User: The target is an HTH gntR-type domain-containing protein from Hyphomicrobiales.

Target sequence: MSERVARGTGEPHLAEKVYNKLCQDLQDGLYAPGAKLILRDVAAEFGASLTPVRDALNRLVGERVLEMGSNRTISVPIPLAAEVREIRRIRMELEGFAAAEAASKGSAGEFADIRGDCDAYAHARRTGDARRMLEANRDFHFKVYAAARMPFLLEMIKGLWLRNGPLQYLLSRSATAPLERSDDHHGAVMRALDERDPEGARQGIRNDIDYATSDIIIALAELREKSLA

Starting minibinder: MDDFTDEETRRLFDPNNSEPLRLELLRIFVEREGFEEYFDRLMELLRQQYASGSVDEATYRKYMHKIEAVQAFARS

This is the structural model for those sequences.
Amino acid sequence: MSERVARGTGEPHLAEKVYNKLCQDLQDGLYAPGAKLILRDVAAEFGASLTPVRDALNRLVGERVLEMGSNRTISVPIPLAAEVREIRRIRMELEGFAAAEAASKGSAGEFADIRGDCDAYAHARRTGDARRMLEANRDFHFKVYAAARMPFLLEMIKGLWLRNGPLQYLLSRSATAPLERSDDHHGAVMRALDERDPEGARQGIRNDIDYATSDIIIALAELREKSLA
Amino acid sequence: MDDFTDEETRRLFDPNNSEPLRLELLRIFVEREGFEEYFDRLMELLRQQYASGSVDEATYRKYMHKIEAVQAFARS
């Protein structure tokens, strides 16, 4: 009994911890599209040996979250046009649905926390703080979706953000787009939540996704130009 | 098409706010069919605005590059 559990907690357990942390980092937008994940560097970052890191990276490649190139280089994918179109459509349906449910089910306390993230995002935009902007955006979205009280839906959205998170990195680096406003999309969602308006919340999230996507396709187009040069 | 009023065209190519252009690029990008024709028409509209003096050279170069880059990406 205990020996089987101990064997299960050794190298496979450490590989699982590395895998989960890498997933979280991808979802959080800590890696750019095209970023290379060097085995030795990742192992050093985690304070781990090469084997559990290799296992975690290979698992992510097998799941098509990461890709392996001709020289066995592991990198964050740069999506093709069709993939961007698909991600957008799925996000609009799933995240829009979660926002509508949140408007009906969320507590005033949850809405106060979400409003805090709206304010933090607006502040980070004004000060040009890309890191804080990325964090506030992520926290806003996932607090809204958690308020839907649909754990299975939330896990599906988290899975989708393995691909969307790196795109948010690109958006946060685009200082021009945030300053040129497409504001107050988070505010529109917040107002719909405060008013208990499910269709307003759905449309607010869908608009937020589209405005973000309009910036992302330009950033990806320019990134692909560099990679082909 | 003769879709854009003069006011809409001014907003589309505003040197100080690229958001209308970015949204139009997204609209074209998500078309399943015929996006090439829509990109071509957008580029022609921008050429006309440059030729008439409504858009300066810096704005023309910047926005033409963005349109062409997104068009190329849409093919991937």

Model: Every structure and effect discussed here is a prediction, and none rests on a binding measurement.

User: What does Leu23→Met/Lys62→Trp do to the binder?

Model: The pair is predicted to be helpful and becomes the reference. Leu23, in the binder's second helix, lies against target Tyr211; the flexible methionine keeps that contact and also reaches target Asp210. Neither lysine nor tryptophan at 62, in helix 4, touches the target steadily, though binder Lys66 now rests against target Ile218 and Glu222. Either mutation could be responsible.

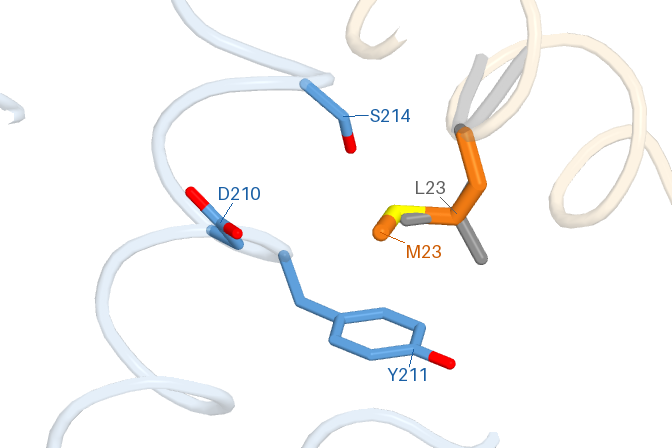
Leu23→Met beside target Asp210, Tyr211 and Ser214, with the old side chain gray, the new one orange and target residues blue. Each close-up shows one of several predicted models, with close polar atoms joined by dashes; some don't hold up in repeat predictions, and the text doesn't count them.

User: What about Leu26→Val/Phe29→Glu/Arg32→Leu/Ser76→Leu?

Model: Computed binding goes down sharply, and the model finds no reliable pose. In helix 2, Leu26 normally covers target Asp210, Thr213, Ser214 and Ile217, while Phe29 sits against target Ala81, Val84, Arg85 and Ile217. Shortening one and charging the other probably spoils this hydrophobic packing. Of the loop residues, Arg32 has no lasting target contact, while Ser76 hydrogen-bonds to the backbone of target Ala81.

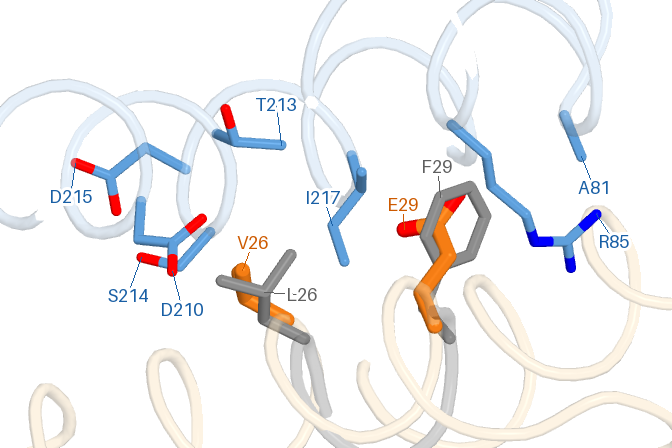
Phe29→Glu and Leu26→Val, laid onto the reference pose near target Ala81, Arg85, Ser214 and Ile217.

User: How does Arg22→Lys/Asp56→Ser/Lys66→Trp/Phe73→Tyr fare?

Model: It is expected to enhance affinity, so it becomes the reference. In helix 4, Tyr73 keeps most of the phenylalanine's packing against target Leu80, Ala81, Leu220, Ala221 and Arg224, leaving Val84 but gaining a hydrogen bond to the Pro79 backbone. Lys22 retains the salt bridge to target Asp215 and gives up the one to Glu180. Trp66 stays on target Ile218 without the lysine's bridge to Glu222, and loop position 56 makes no steady contact. The tyrosine hydroxyl is a plausible contributor, but is not tested alone.

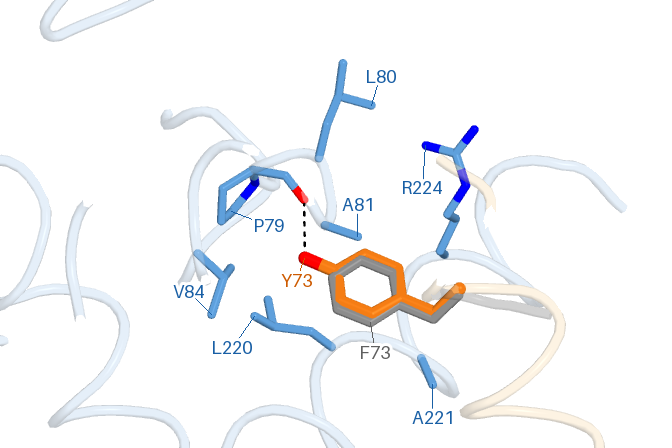
Phe73→Tyr among target Pro79, Leu80, Ala81, Leu220, Ala221 and Arg224.

User: And Met23→Ile/Phe29→Tyr?

Model: The predicted effect is strongly negative. Ile23 still touches target Tyr211, and Tyr29 trades contact with target Val84 for a hydrogen bond to the Ala81 backbone. Such modest changes do not readily explain so large a drop.

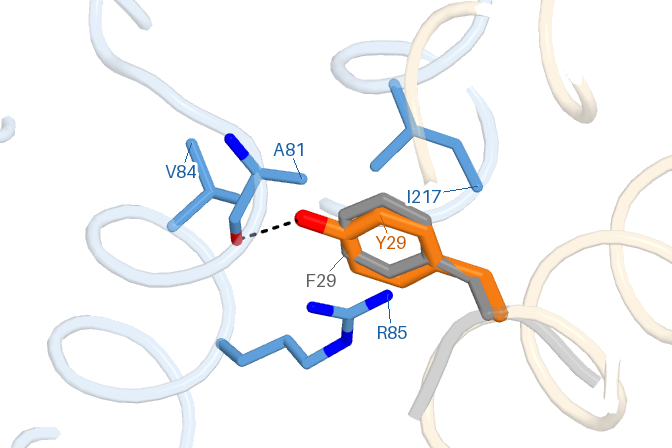
Phe29→Tyr beside target Ala81, Val84, Arg85 and Ile217.

User: What happens with Met23→Lys/Phe35→Trp/His65→Lys/Ala69→Lys?

Model: This design is much less likely to bind, by the model. Lys69, in helix 4, forms salt bridges with target Glu222 and Glu225, which alanine cannot. However, Lys23 leaves target Tyr211, and binder Glu19 loses its hydrogen bond to target Ser182. Lys65 drops the histidine's faint contacts, and position 35, in helix 3, still only grazes target Arg85. The new charge pairs apparently cannot offset the losses.

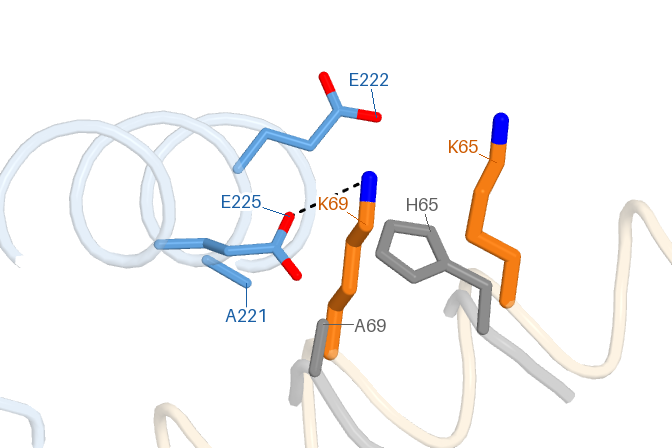
Ala69→Lys and His65→Lys near target Ala221, Glu222 and Glu225.

User: What comes of Met23→Trp/His65→Lys/Tyr73→Val/Ser76→Tyr?

Model: It is predicted to be very harmful, leaving the binder without a well-defined placement. Valine lacks the reach and hydroxyl that Tyr73 uses at target Pro79, and large rings replace the slim Met23 and small Ser76. Lost packing and crowding are both possible causes.

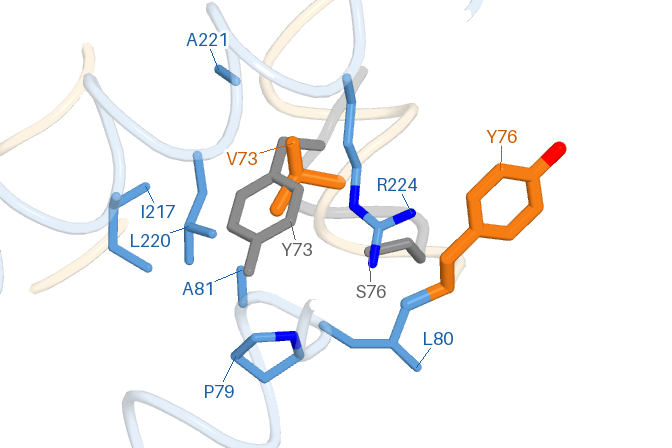
Tyr73→Val and Ser76→Tyr near target Pro79, Ala81, Leu220 and Arg224.

User: What is the effect of Phe29→Ile/Tyr73→Met?

Model: Computed binding goes down. Ile29 keeps the backbone hydrogen bond to target Arg85, but packs only against Ile217. Met73 touches target Ile217, Leu220, Ala221 and Arg224 while letting go of Pro79, Leu80 and Ala81. Both replacements are hydrophobic, which suggests that the rings' shape matters for reaching the surface around target Ala81.

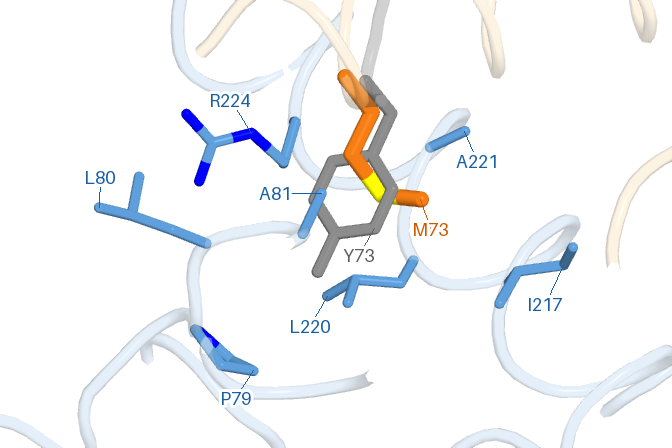
Tyr73→Met among target Pro79, Ala81, Ile217, Leu220 and Arg224.

User: And Leu26→Asn/His65→Asn?

Model: The pair is expected to reduce affinity. Asn26 hydrogen-bonds to target Asp210 but loses the leucine's contact with Ile217, and binder Lys22 no longer packs against target Asp215. Asn65 gives up only marginal contacts. A polar amide seems a poor exchange for nonpolar packing at 26.

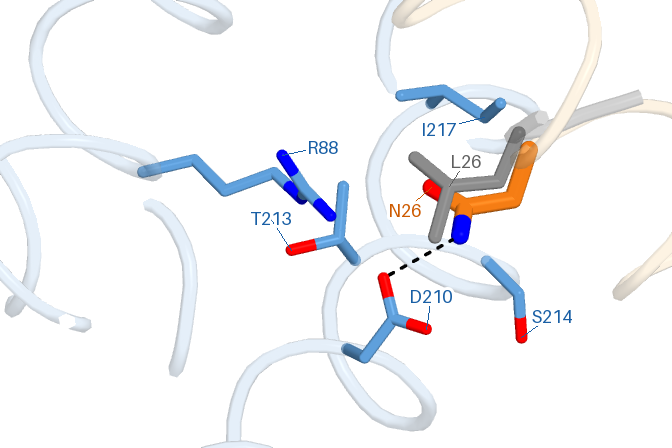
Leu26→Asn beside target Asp210, Thr213, Ser214 and Ile217.

User: How about Met23→Tyr/Ser76→His?

Model: The predicted effect is severely negative, and no dependable complex emerges. Met23 fits against target Tyr211, while Ser76 bonds to the backbone of target Ala81 and touches Arg224. A rigid ring may be hard to accommodate at either site.

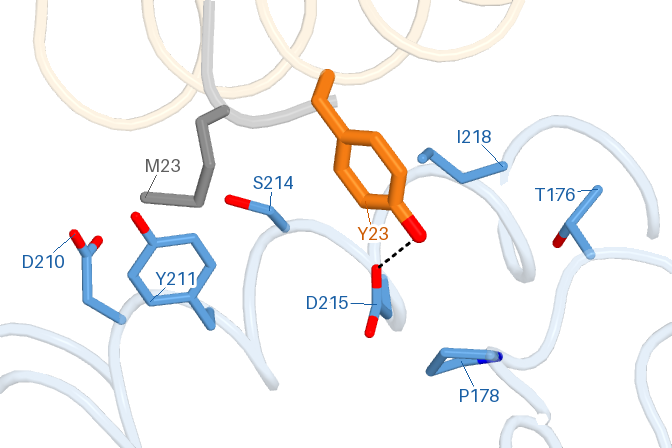
Met23→Tyr near target Thr176, Asp210, Tyr211 and Ser214.

User: What does Lys22→Gln/Tyr73→Trp do?

Model: By the model, it makes the design far less likely to bind. Neutral Gln22, in helix 2, reduces the salt bridge with target Asp215 to a hydrogen bond. Trp73 keeps a hydrogen bond to the backbone of target Pro79 and adds Val84 and Ile217, while binder Ser76 loses target Arg224. The missing charge, the larger ring or both could be the cost.

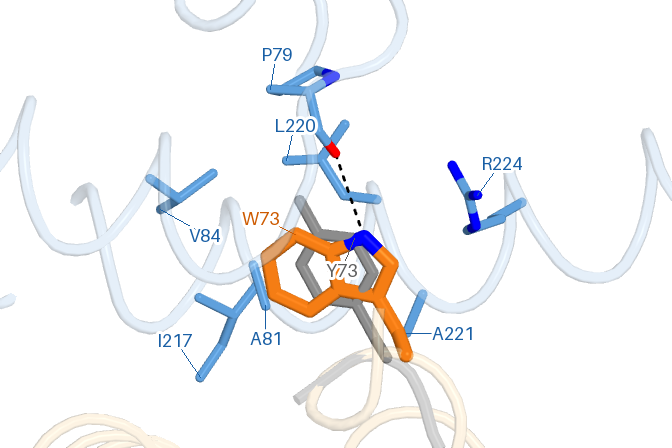
Tyr73→Trp among target Pro79, Val84, Ile217, Leu220 and Arg224.

User: What about Leu25→Phe/Tyr73→Asp?

Model: It is expected to reduce affinity greatly, and the binder's position becomes uncertain. Leu25, in helix 2, normally rests on target Ile218. Aspartate at 73 would put a short, charged group where a ring lies against target Leu80, Leu220 and Ala221. That is probably costly, though Phe25 may contribute.

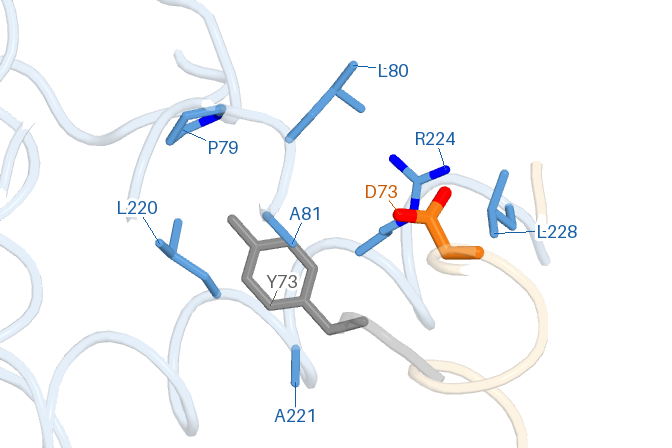
Tyr73→Asp, laid onto the reference pose near target Leu80, Leu220, Ala221 and Arg224.

User: How does Leu26→Asn/Val70→Tyr/Tyr73→Val/Ser76→Tyr turn out?

Model: Computed binding goes down steeply. Asn26 again hydrogen-bonds to target Asp210, but the leucine's packing is gone. Tyr70, in helix 4, contacts target Ser214 and Ile217 instead of Ile218. Val73 cannot reach target Pro79, Leu80 or Ala81, and Tyr76 touches Arg224 without the serine's hydrogen bond. Binder Glu19 and Lys22 also lose contacts, so the damage looks widespread.

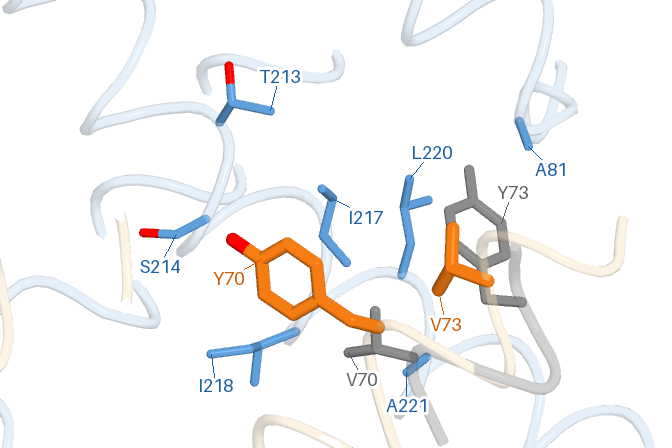
Tyr73→Val and Val70→Tyr near target Ser214, Ile217, Leu220 and Ala221.

User: And Glu19→Val/Lys22→Arg/His65→Ser/Tyr73→Phe?

Model: This is predicted to be harmful. Arg22 regains its salt bridge to target Glu180 and hydrogen-bonds to Ser214. Val19, in helix 2, still touches target Tyr211 but cannot bond to Ser182, and Phe73 lacks the hydroxyl for target Pro79. Ser65 makes no stable contact. The lost hydrogen bonds may outweigh what arginine adds.

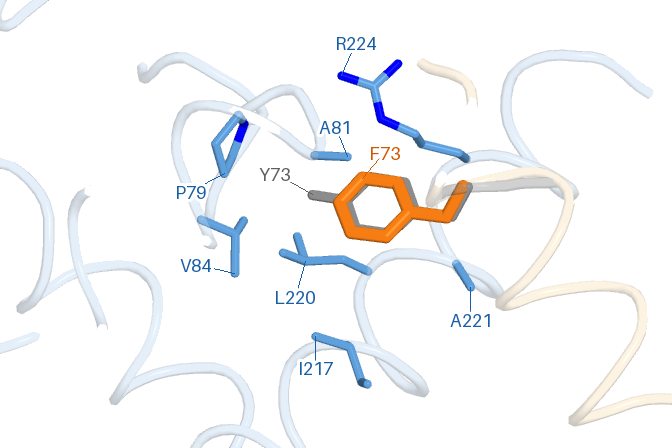
Tyr73→Phe among target Pro79, Ala81, Val84, Leu220 and Arg224.

User: What happens with Glu19→Ser/Ala69→Tyr/Tyr73→Trp/Ser76→Gln?

Model: The design is much less likely to bind, and the model cannot place it with confidence. Positions 69, 73 and 76 all grow, possibly crowding the target surface around Ala221 and Arg224. Serine at 19 may also be too short to reach target Ser182.

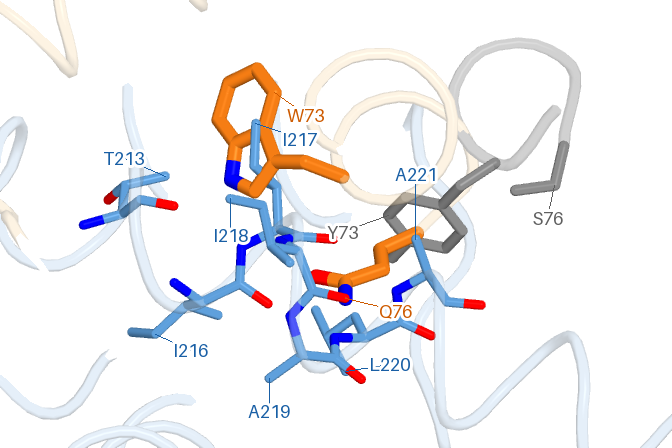
Tyr73→Trp and Ser76→Gln, laid onto the reference pose near target Ile217, Leu220 and Ala221.

User: What does Leu25→Phe/Leu26→Met/Ala69→Met/Val70→Ile do?

Model: The predicted effect is strongly negative, and the binder shifts on the target. Met69 gains packing on target Ala221, Glu222 and Glu225, and Ile70 adds Ile217. But Phe25 leaves target Ile218, Met26 keeps only Ser214, and binder Glu19 loses its bond to target Ser182. Hydrophobic character alone seems insufficient without the matching shape.

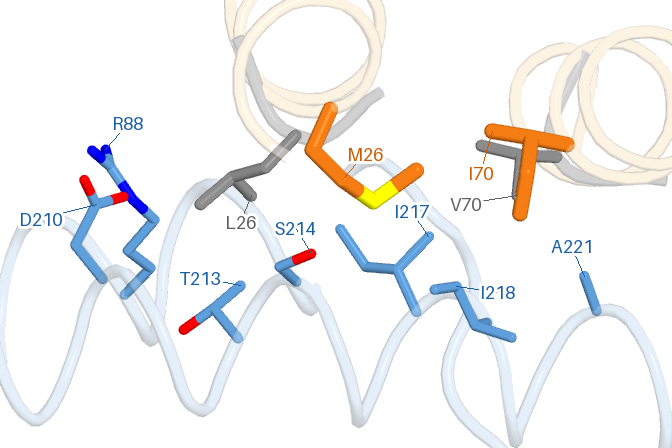
Leu26→Met and Val70→Ile near target Asp210, Ser214, Ile217 and Ile218.

User: Which design is best overall?

Model: The reference carrying Arg22→Lys/Leu23→Met/Asp56→Ser/Lys62→Trp/Lys66→Trp/Phe73→Tyr. It is expected to bind better than the starting design, and its interface is modelled with confidence.

Final sequence: MDDFTDEETRRLFDPNNSEPLKMELLRIFVEREGFEEYFDRLMELLRQQYASGSVSEATYRWYMHWIEAVQAYARS

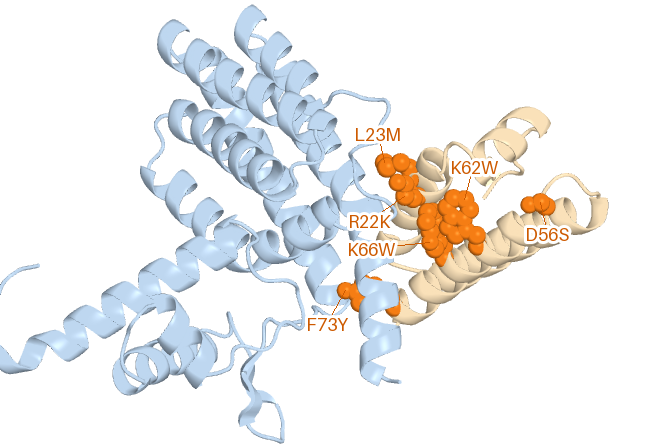
The final complex, with the target pale blue, the binder pale orange and side chains that differ from the start as orange spheres.

User: What does this target want from a binder?

Model: The predictions favor a closely fitted hydrophobic face on helices 2 and 4, though mutations always come in groups, so individual preferences are inferred. Binder Leu26 and Phe29 carry the packing around target Ile217, with the phenylalanine extending to Ala81, Val84 and Arg85. Position 73 suits an aromatic ring, preferably tyrosine, which lies against target Leu220 and Ala221 while bonding to the Pro79 backbone. Binder Met23 covers target Tyr211, and Leu25, Trp66 and Val70 gather around target Ile218.

Among polar contacts, the predictions favor a positive charge at 22 for target Asp215, glutamate at 19 for target Ser182, and a small serine at 76 for the backbone of target Ala81. They argue against rings at 23, larger residues at 69 or 76, polar replacements at 26 or 29, and small side chains or tryptophan at 73. New hydrogen bonds and salt bridges do not appear to repay the loss of well-fitted packing.